The surface this antibody Fv covers is mostly helical, with basic side chains toward one end, acidic ones toward the other and glutamines between. It belongs to a RelE/ParE family toxin from a type II toxin-antitoxin system of Campylobacterales. All structures and binding effects here are a prediction model's educated guesses, not measurements.

Target: MYRLEIADYAKSIIAKQNPKNQRLLQSKLDDLEQGNFSGDKALKGRHKGKFRKRAGDFRIIYLKSEEVLLVCVIHIGHRKDIYKD

Starting design: VH: DVQLQESGPSLVKPSQTLSLTCSVTGDSVKYKIWSWIRKFPGNRLEYMGYVFMSGGLDYNPSLKSRISITRDTSKNQYYLDLNSVTTEDTATYYCANLDRSYWGQGTLVTVSA VL: DIVLTQSPATLSVTPGNSVSLSCRASQSVDNELHWYQQKSHESPRLLIKYAKTLMSGIPSRFSGSGSGTDFTLSINSVETEDFGMYFCQQLDGDVITFGGGTKLEIK

Predicted complex (target, then binder):
Amino acid sequence: MYRLEIADYAKSIIAKQNPKNQRLLQSKLDDLEQGNFSGDKALKGRHKGKFRKRAGDFRIIYLKSEEVLLVCVIHIGHRKDIYKD
Amino acid sequence: DVQLQESGPSLVKPSQTLSLTCSVTGDSVKYKIWSWIRKFPGNRLEYMGYVFMSGGLDYNPSLKSRISITRDTSKNQYYLDLNSVTTEDTATYYCANLDRSYWGQGTLVTVSA
Amino acid sequence: DIVLTQSPATLSVTPGNSVSLSCRASQSVDNELHWYQQKSHESPRLLIKYAKTLMSGIPSRFSGSGSGTDFTLSINSVETEDFGMYFCQQLDGDVITFGGGTKLEIK
């Protein structure tokens, strides 16, 4: 349903994970493509306009436009490190 | 709708390489996880391996260096090569996306002299 | 690898009766266990994901229960179209594995 675009850095983070975590992360990306945003959090402050999806110990940071049915995944990181960039 | 279709030979001789193609329509091979699974006579299912979005691979250790999974994103296909087959490799082979529960209809491959 | 043991291997039942199929894991898989049905000459069909979640389009006579190592697929009032193979599958380990299957057949 949504077009999914994934930043190269985020793809590289996925590729470095063990098989179980790659499956988990890619399953959550599939949820975004299907328009499933349930449980996701809108970010505030310097990250206003971004959203966060949980994937186990990881967080997927994305932008979404309902007008053009587009999700842009801009960052993936471990929950303790995700906001340092 | 997403459709998966296996194609390749139904008969392979021992010691040869079994080569199969999965053609995917309705979704991109590049952006999801795609797997090969086989069912032996007697209904035992075995997970063979998969290719990730990155092009990275994971194989069932029982298939070691005999297995190769590749993809061609321009043709929206992915492939299975199984080297040095024996009669014990006779099975129905499925391509699948397990996250969406997409399965091909399966293709029976018999290994026989 | 996580070994999934299904029992019984074969279950004979008269339509209208209820049955329970067992799947036991060699170590905890939390709730990351799925149930599939496969009829003769067909591809596997996902019935239950995450131990208990019934998939859309699957009749409500199917239900799943359990967590950790012991899981059950229940079919209330078996119908003639329910005969076939049933497999459990776990996703918690590094390697995805399947159970050996239970054949549900007419008595």

Numbering is sequential along each chain. HC and LC mark the binder's heavy and light chains, and unmarked residues are the target's. Each step is compared with the best design so far, initially the starting one.

Problem: What follows from HC F to W at position 52, M to F at 53 and S to L at 54, plus LC K to S at 52? HC F52 rests on P19 and Q22, HC M53 contacts I6 and Q26, HC S54 grazes A15 and Q22, and LC K52 has no steady partner.

Solution: The variant is expected to be a weaker binder and is dropped. It has no reliable pose, and three larger neighbors may crowd the loop.

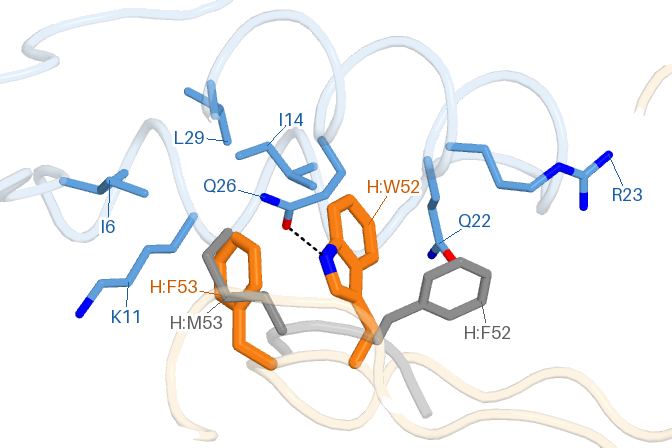
HC F to W at 52 and M to F at 53 near I6, Q22 and Q26, with old side chains gray, new ones orange and target residues blue. Only one of the repeated predictions is pictured each time, with dashes for its possible hydrogen bonds; some don't hold up in repeat predictions, and the text doesn't count them.

Problem: What about HC I to W at position 33 and M to H at 53, with LC D to R at 92 and I to D at 96? HC I33 lies against R23 and Q26, HC M53 against I6 and Q26, and LC I96 against R23, while LC D92 salt-bridges K20.

Solution: The predicted effect is strongly negative, with no dependable pose. Charge reversal beside K20 is one suspect among four.

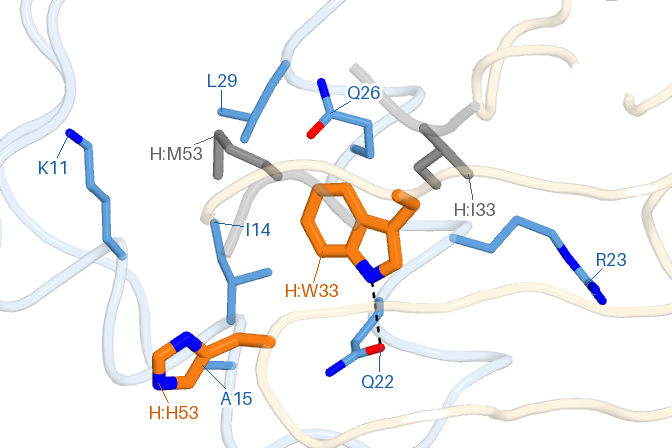
HC I to W at 33 and M to H at 53 near R23 and Q26.

Problem: Suppose HC takes Y to L at position 31, Y to P at 50, S to G at 54 and R to L at 100? HC Y31 brushes Q26, HC Y50 leans on R23, HC S54 grazes A15 and Q22, and HC R100 salt-bridges D30 and E33.

Solution: This comes out far behind in the prediction, its placement uncertain. Leucine cannot pair with the acids, and proline may distort the backbone.

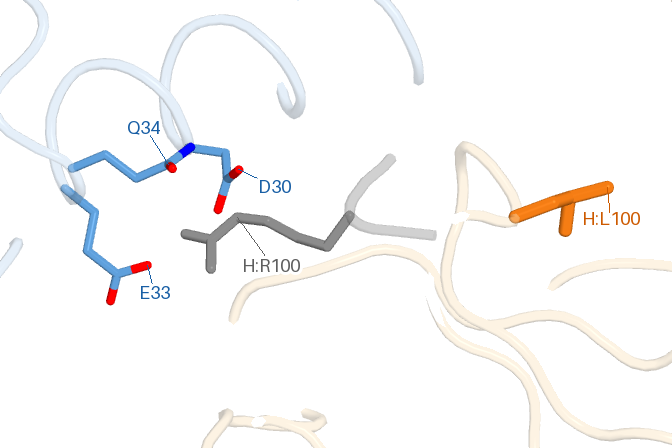
HC R to L at 100 near D30, E33 and Q34, laid onto the earlier design's pose.

Problem: How do HC F to Y at position 52, S to H at 54 and R to G at 100 fare with LC L to V at 91? The old HC residues meet P19 and Q22, A15 and Q22, and the acidic end, respectively; the LC L91 backbone hydrogen-bonds to R23.

Solution: Predicted binding scores far below the start, without a trustworthy pose. Losing HC R100 may again contribute.

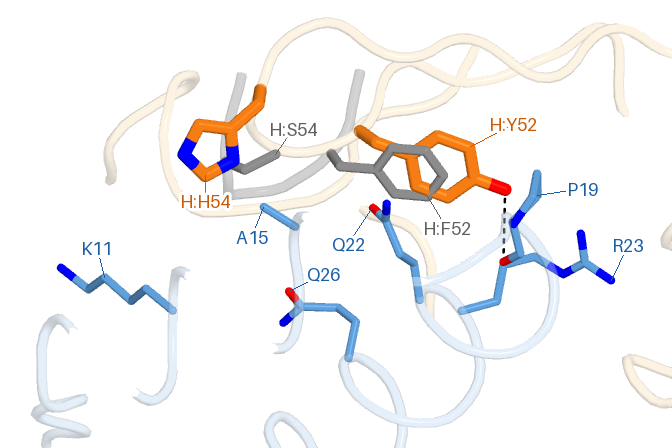
HC F to Y at 52 and S to H at 54 near A15, Q22 and Q26.

Problem: What does HC G to N at position 56 do? This glycine has no steady target contact.

Solution: It comes out behind in the prediction. With the pose unresolved, contacts offer no explanation.

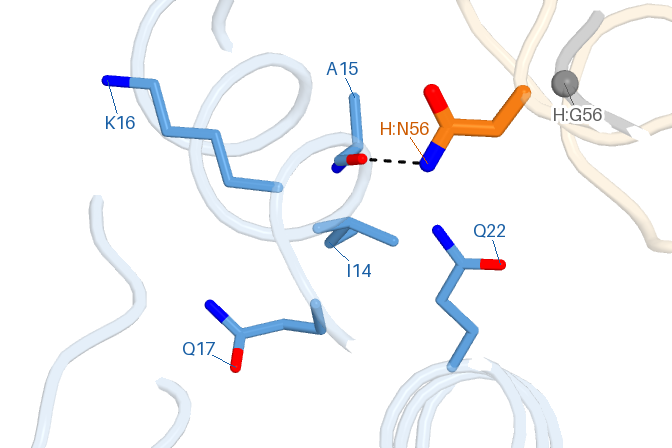
HC G to N at 56 near A15 and Q22.

Problem: And HC Y to N at position 31, where the ring only skims Q26?

Solution: A weaker binder is expected. No firm pose emerges, and the cause is unclear.

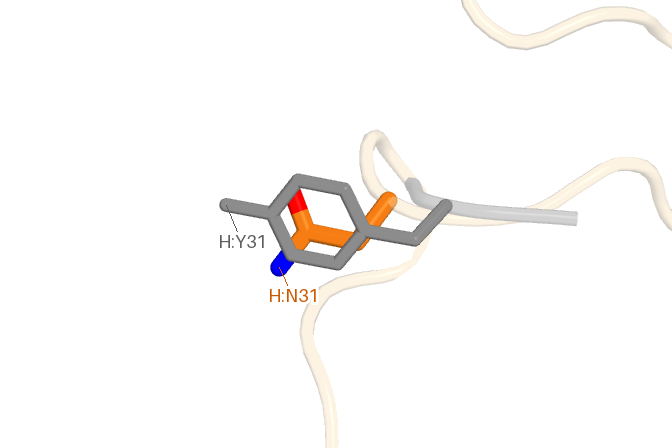
HC Y to N at 31, with no target residue close enough to draw.

Problem: What happens with HC F to Y at position 52 alone, replacing the ring on P19 and Q22?

Solution: The predicted effect is positive, making this the best design so far. HC Y52 nestles against I14, Q22 and Q26 and hydrogen-bonds to Q26. Tyrosine probably suits this partly polar site by offering both a ring and a hydroxyl, a benefit hidden among the other edits of step 4.

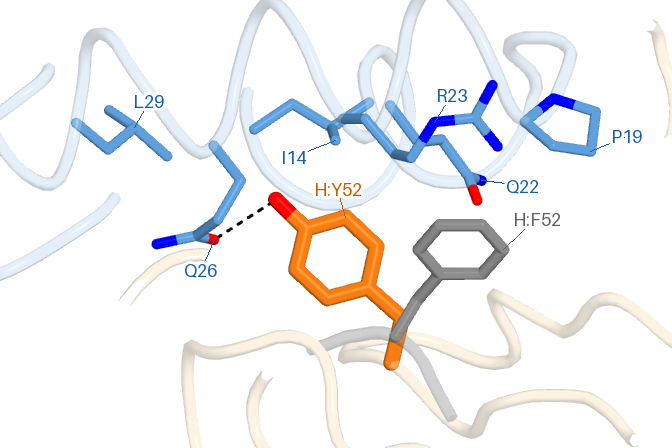
HC F to Y at 52 near I14, Q22 and Q26.

Problem: What comes of HC D to W at position 58, which sits against P19?

Solution: The variant is expected to be a much weaker binder. Its pose is unreliable; the indole may be too bulky in this setting.

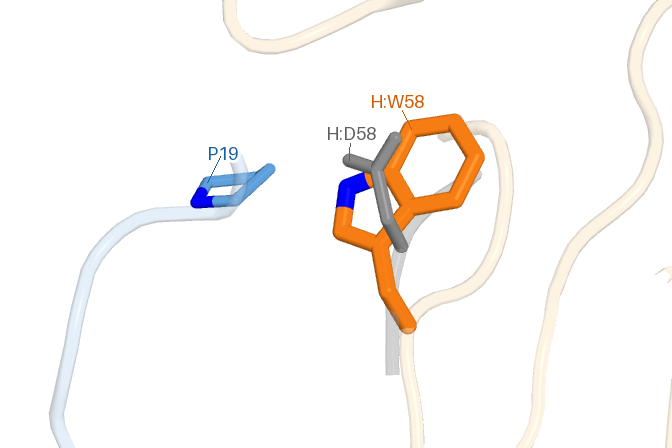
HC D to W at 58 beside P19.

Problem: How does HC D to N at position 99 fare? The aspartate now lies near the likewise negative D30.

Solution: It comes out ahead in the prediction and is kept. HC N99 hydrogen-bonds to the R23 backbone, and the LC D94 backbone gains a bond to R23. The amide likely relieves repulsion while supplying a hydrogen-bond donor.

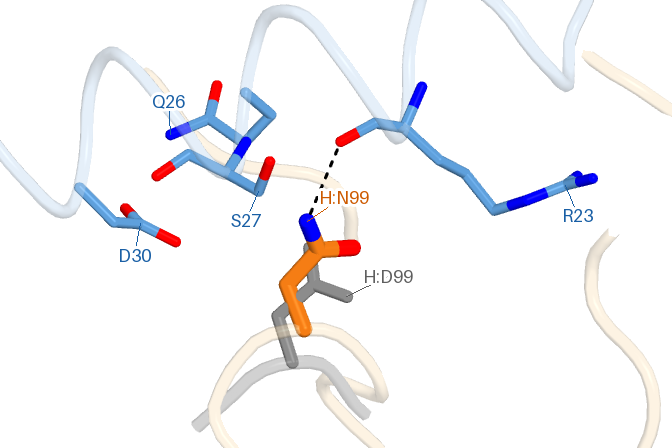
HC D to N at 99 near R23 and D30.

Problem: What does HC G to N at position 56 do in this background, where the glycine grazes A15 and Q22?

Solution: The predicted effect is strongly negative, with no settled pose. The loop, as it stands, may not accommodate a side chain here.

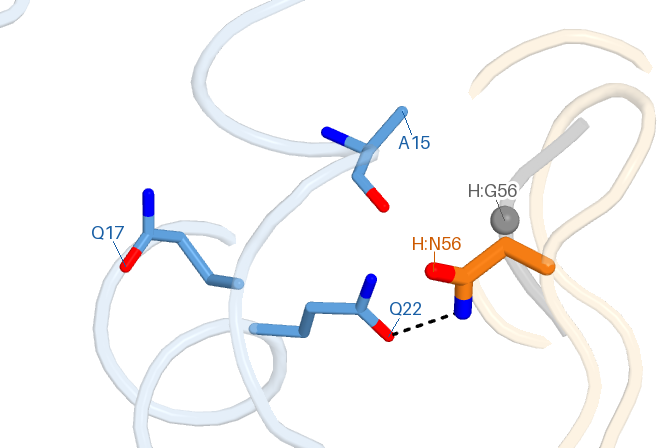
HC G to N at 56 near A15, Q17 and Q22.

Problem: What about HC S to L at position 54, currently against K11?

Solution: Predicted binding is essentially unchanged, and serine stays. Leucine reaches K11 and A15, and HC Y31 bonds to K11, but the bonds from HC N99 and LC D94 to R23 disappear. Gains and losses seem to cancel.

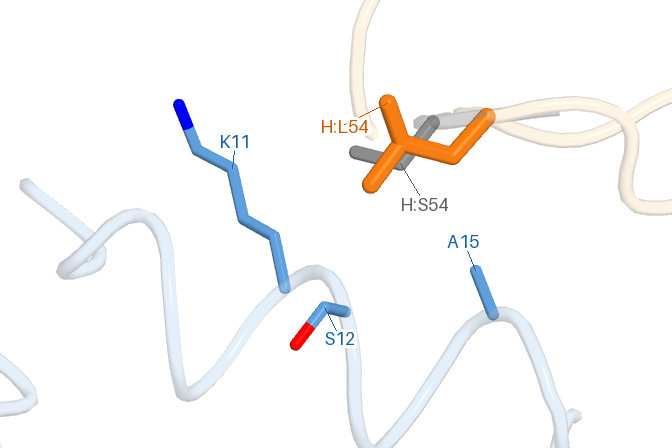
HC S to L at 54 near K11 and A15.

Problem: Suppose HC takes Y to G at position 52, where tyrosine meets I14, Q22 and Q26?

Solution: In the prediction it scores far below the best design so far and lacks a convincing pose. Glycine presumably forfeits both the packing and the hydrogen bond.

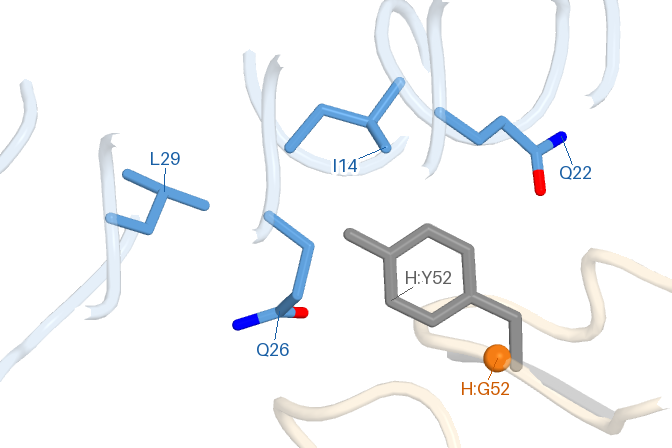
HC Y to G at 52 near I14, Q22 and Q26.

Problem: What follows from HC K to N at position 32, Y to Q at 52, S to Q at 54 and N to D at 99? These residues engage E33, the I14/Q22/Q26 site, K11 and the R23 backbone, respectively.

Solution: A much weaker binder is expected, with no clear pose. Removing a salt bridge and a ring while restoring an acid near D30 could all contribute.

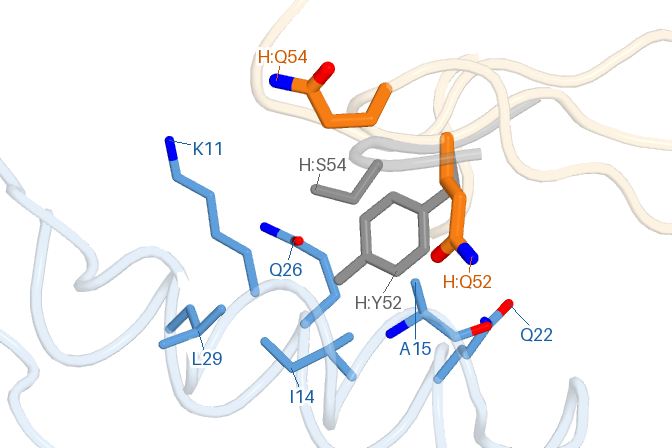
HC Y to Q at 52 and S to Q at 54 near K11, I14 and Q26, laid onto the earlier design's pose.

Problem: How do HC Y to N at position 31, M to I at 53, G to N at 56 and D to F at 58 fare together? HC Y31 touches K11, HC M53 touches I6 and K11, HC G56 skims A15 and Q22, and HC D58 meets P19.

Solution: The set comes out far ahead in the prediction, and all four carry forward. HC I53 covers K11, I14 and A15, HC N56 hydrogen-bonds to Q22 and the A15 backbone, and HC F58 rests on P19. HC N31 makes only glancing contact. Both asparagines fell behind when tried alone, so their effects apparently depend on context, and no single edit can take the credit.

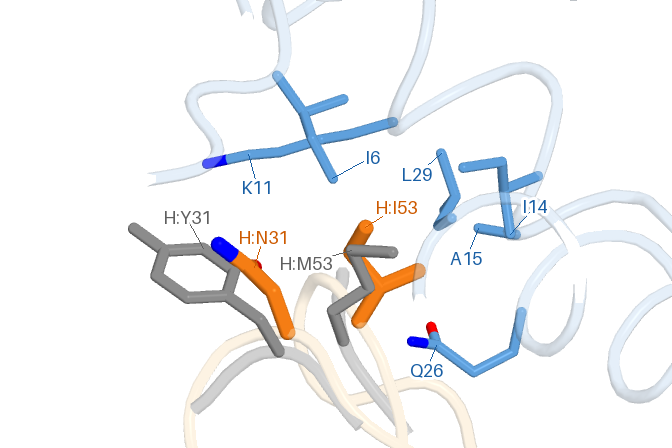
HC M to I at 53 and Y to N at 31 near K11, I14 and A15.

Problem: What about HC Y to F at position 52 and N to D at 56, with LC G to R at 93 and D to Y at 94? HC Y52 bonds to Q26, HC N56 to A15 and Q22, and both LC backbones to R23.

Solution: The predicted effect is strongly negative, and the pose is doubtful. Two side-chain donors vanish and a positive charge arrives near R23, any of which might matter.

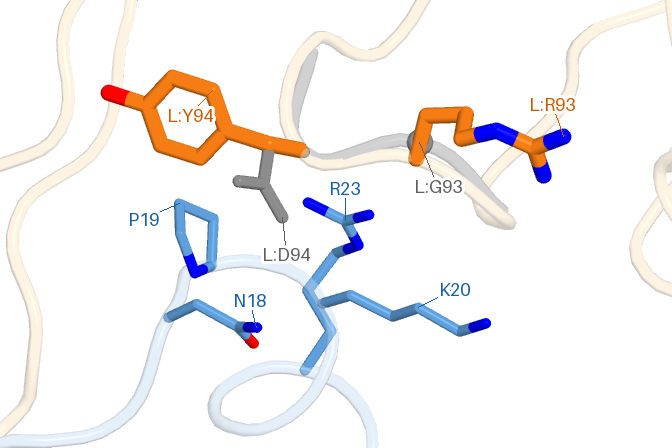
LC D to Y at 94 and G to R at 93 near P19, K20 and R23, laid onto the earlier design's pose.

Problem: What does HC I to V at position 33 do, where isoleucine lies across R23 and Q26?

Solution: It is expected to be a weaker binder. Valine contacts Q26 but not R23, and despite new bonds elsewhere, those from HC Y52 to Q26 and HC N99 to R23 are lost. The extra carbon probably helps seat the interface.

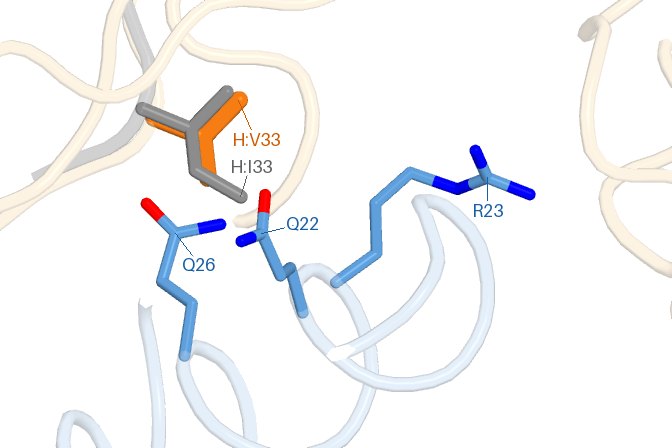
HC I to V at 33 near R23 and Q26.

Problem: And HC G to D at position 55, which has no steady partner?

Solution: The prediction comes out about level, so glycine stays. Aspartate finds no steady partner either, which likely explains the tie.

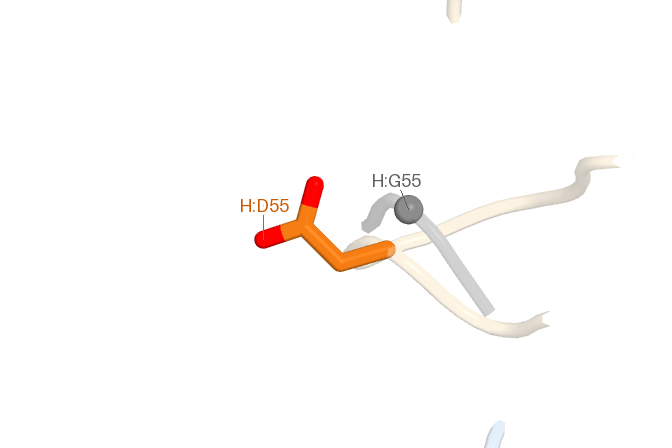
HC G to D at 55, with no target residue close enough to draw.

The best design overall comes from step 14: VH: DVQLQESGPSLVKPSQTLSLTCSVTGDSVKNKIWSWIRKFPGNRLEYMGYVYISGNLFYNPSLKSRISITRDTSKNQYYLDLNSVTTEDTATYYCANLNRSYWGQGTLVTVSA VL: DIVLTQSPATLSVTPGNSVSLSCRASQSVDNELHWYQQKSHESPRLLIKYAKTLMSGIPSRFSGSGSGTDFTLSINSVETEDFGMYFCQQLDGDVITFGGGTKLEIK

It carries HC N31, Y52, I53, N56, F58 and N99, has a confidently modelled interface and is expected to be a much stronger binder than the start.

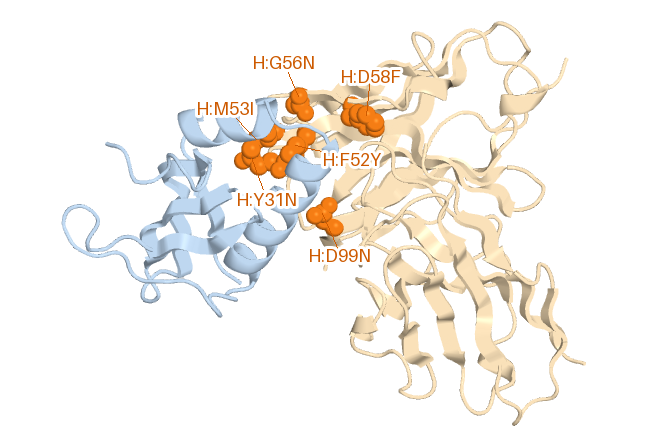
The whole final complex, target pale blue and binder pale orange, with side chains that differ from the start as orange spheres.

Against this target, the predictions favor tyrosine at HC 52 to pack and bond with Q26, isoleucine at HC 33 across R23 and Q26, and a neutral amide at HC 99 near D30. They favor HC I53, N56 and F58 as a group with HC N31, combining nonpolar cover of I14, A15 and P19 with hydrogen bonding to Q22. The best design also keeps HC K32 and R100 at the acidic end, LC D92 opposite K20 and LC backbone bonds to R23, although these were only edited in combinations. The predictions disfavor glycine at HC 52, valine at HC 33, aspartate at HC 99, tryptophan at HC 58, and either asparagine at HC 31 or 56 introduced alone.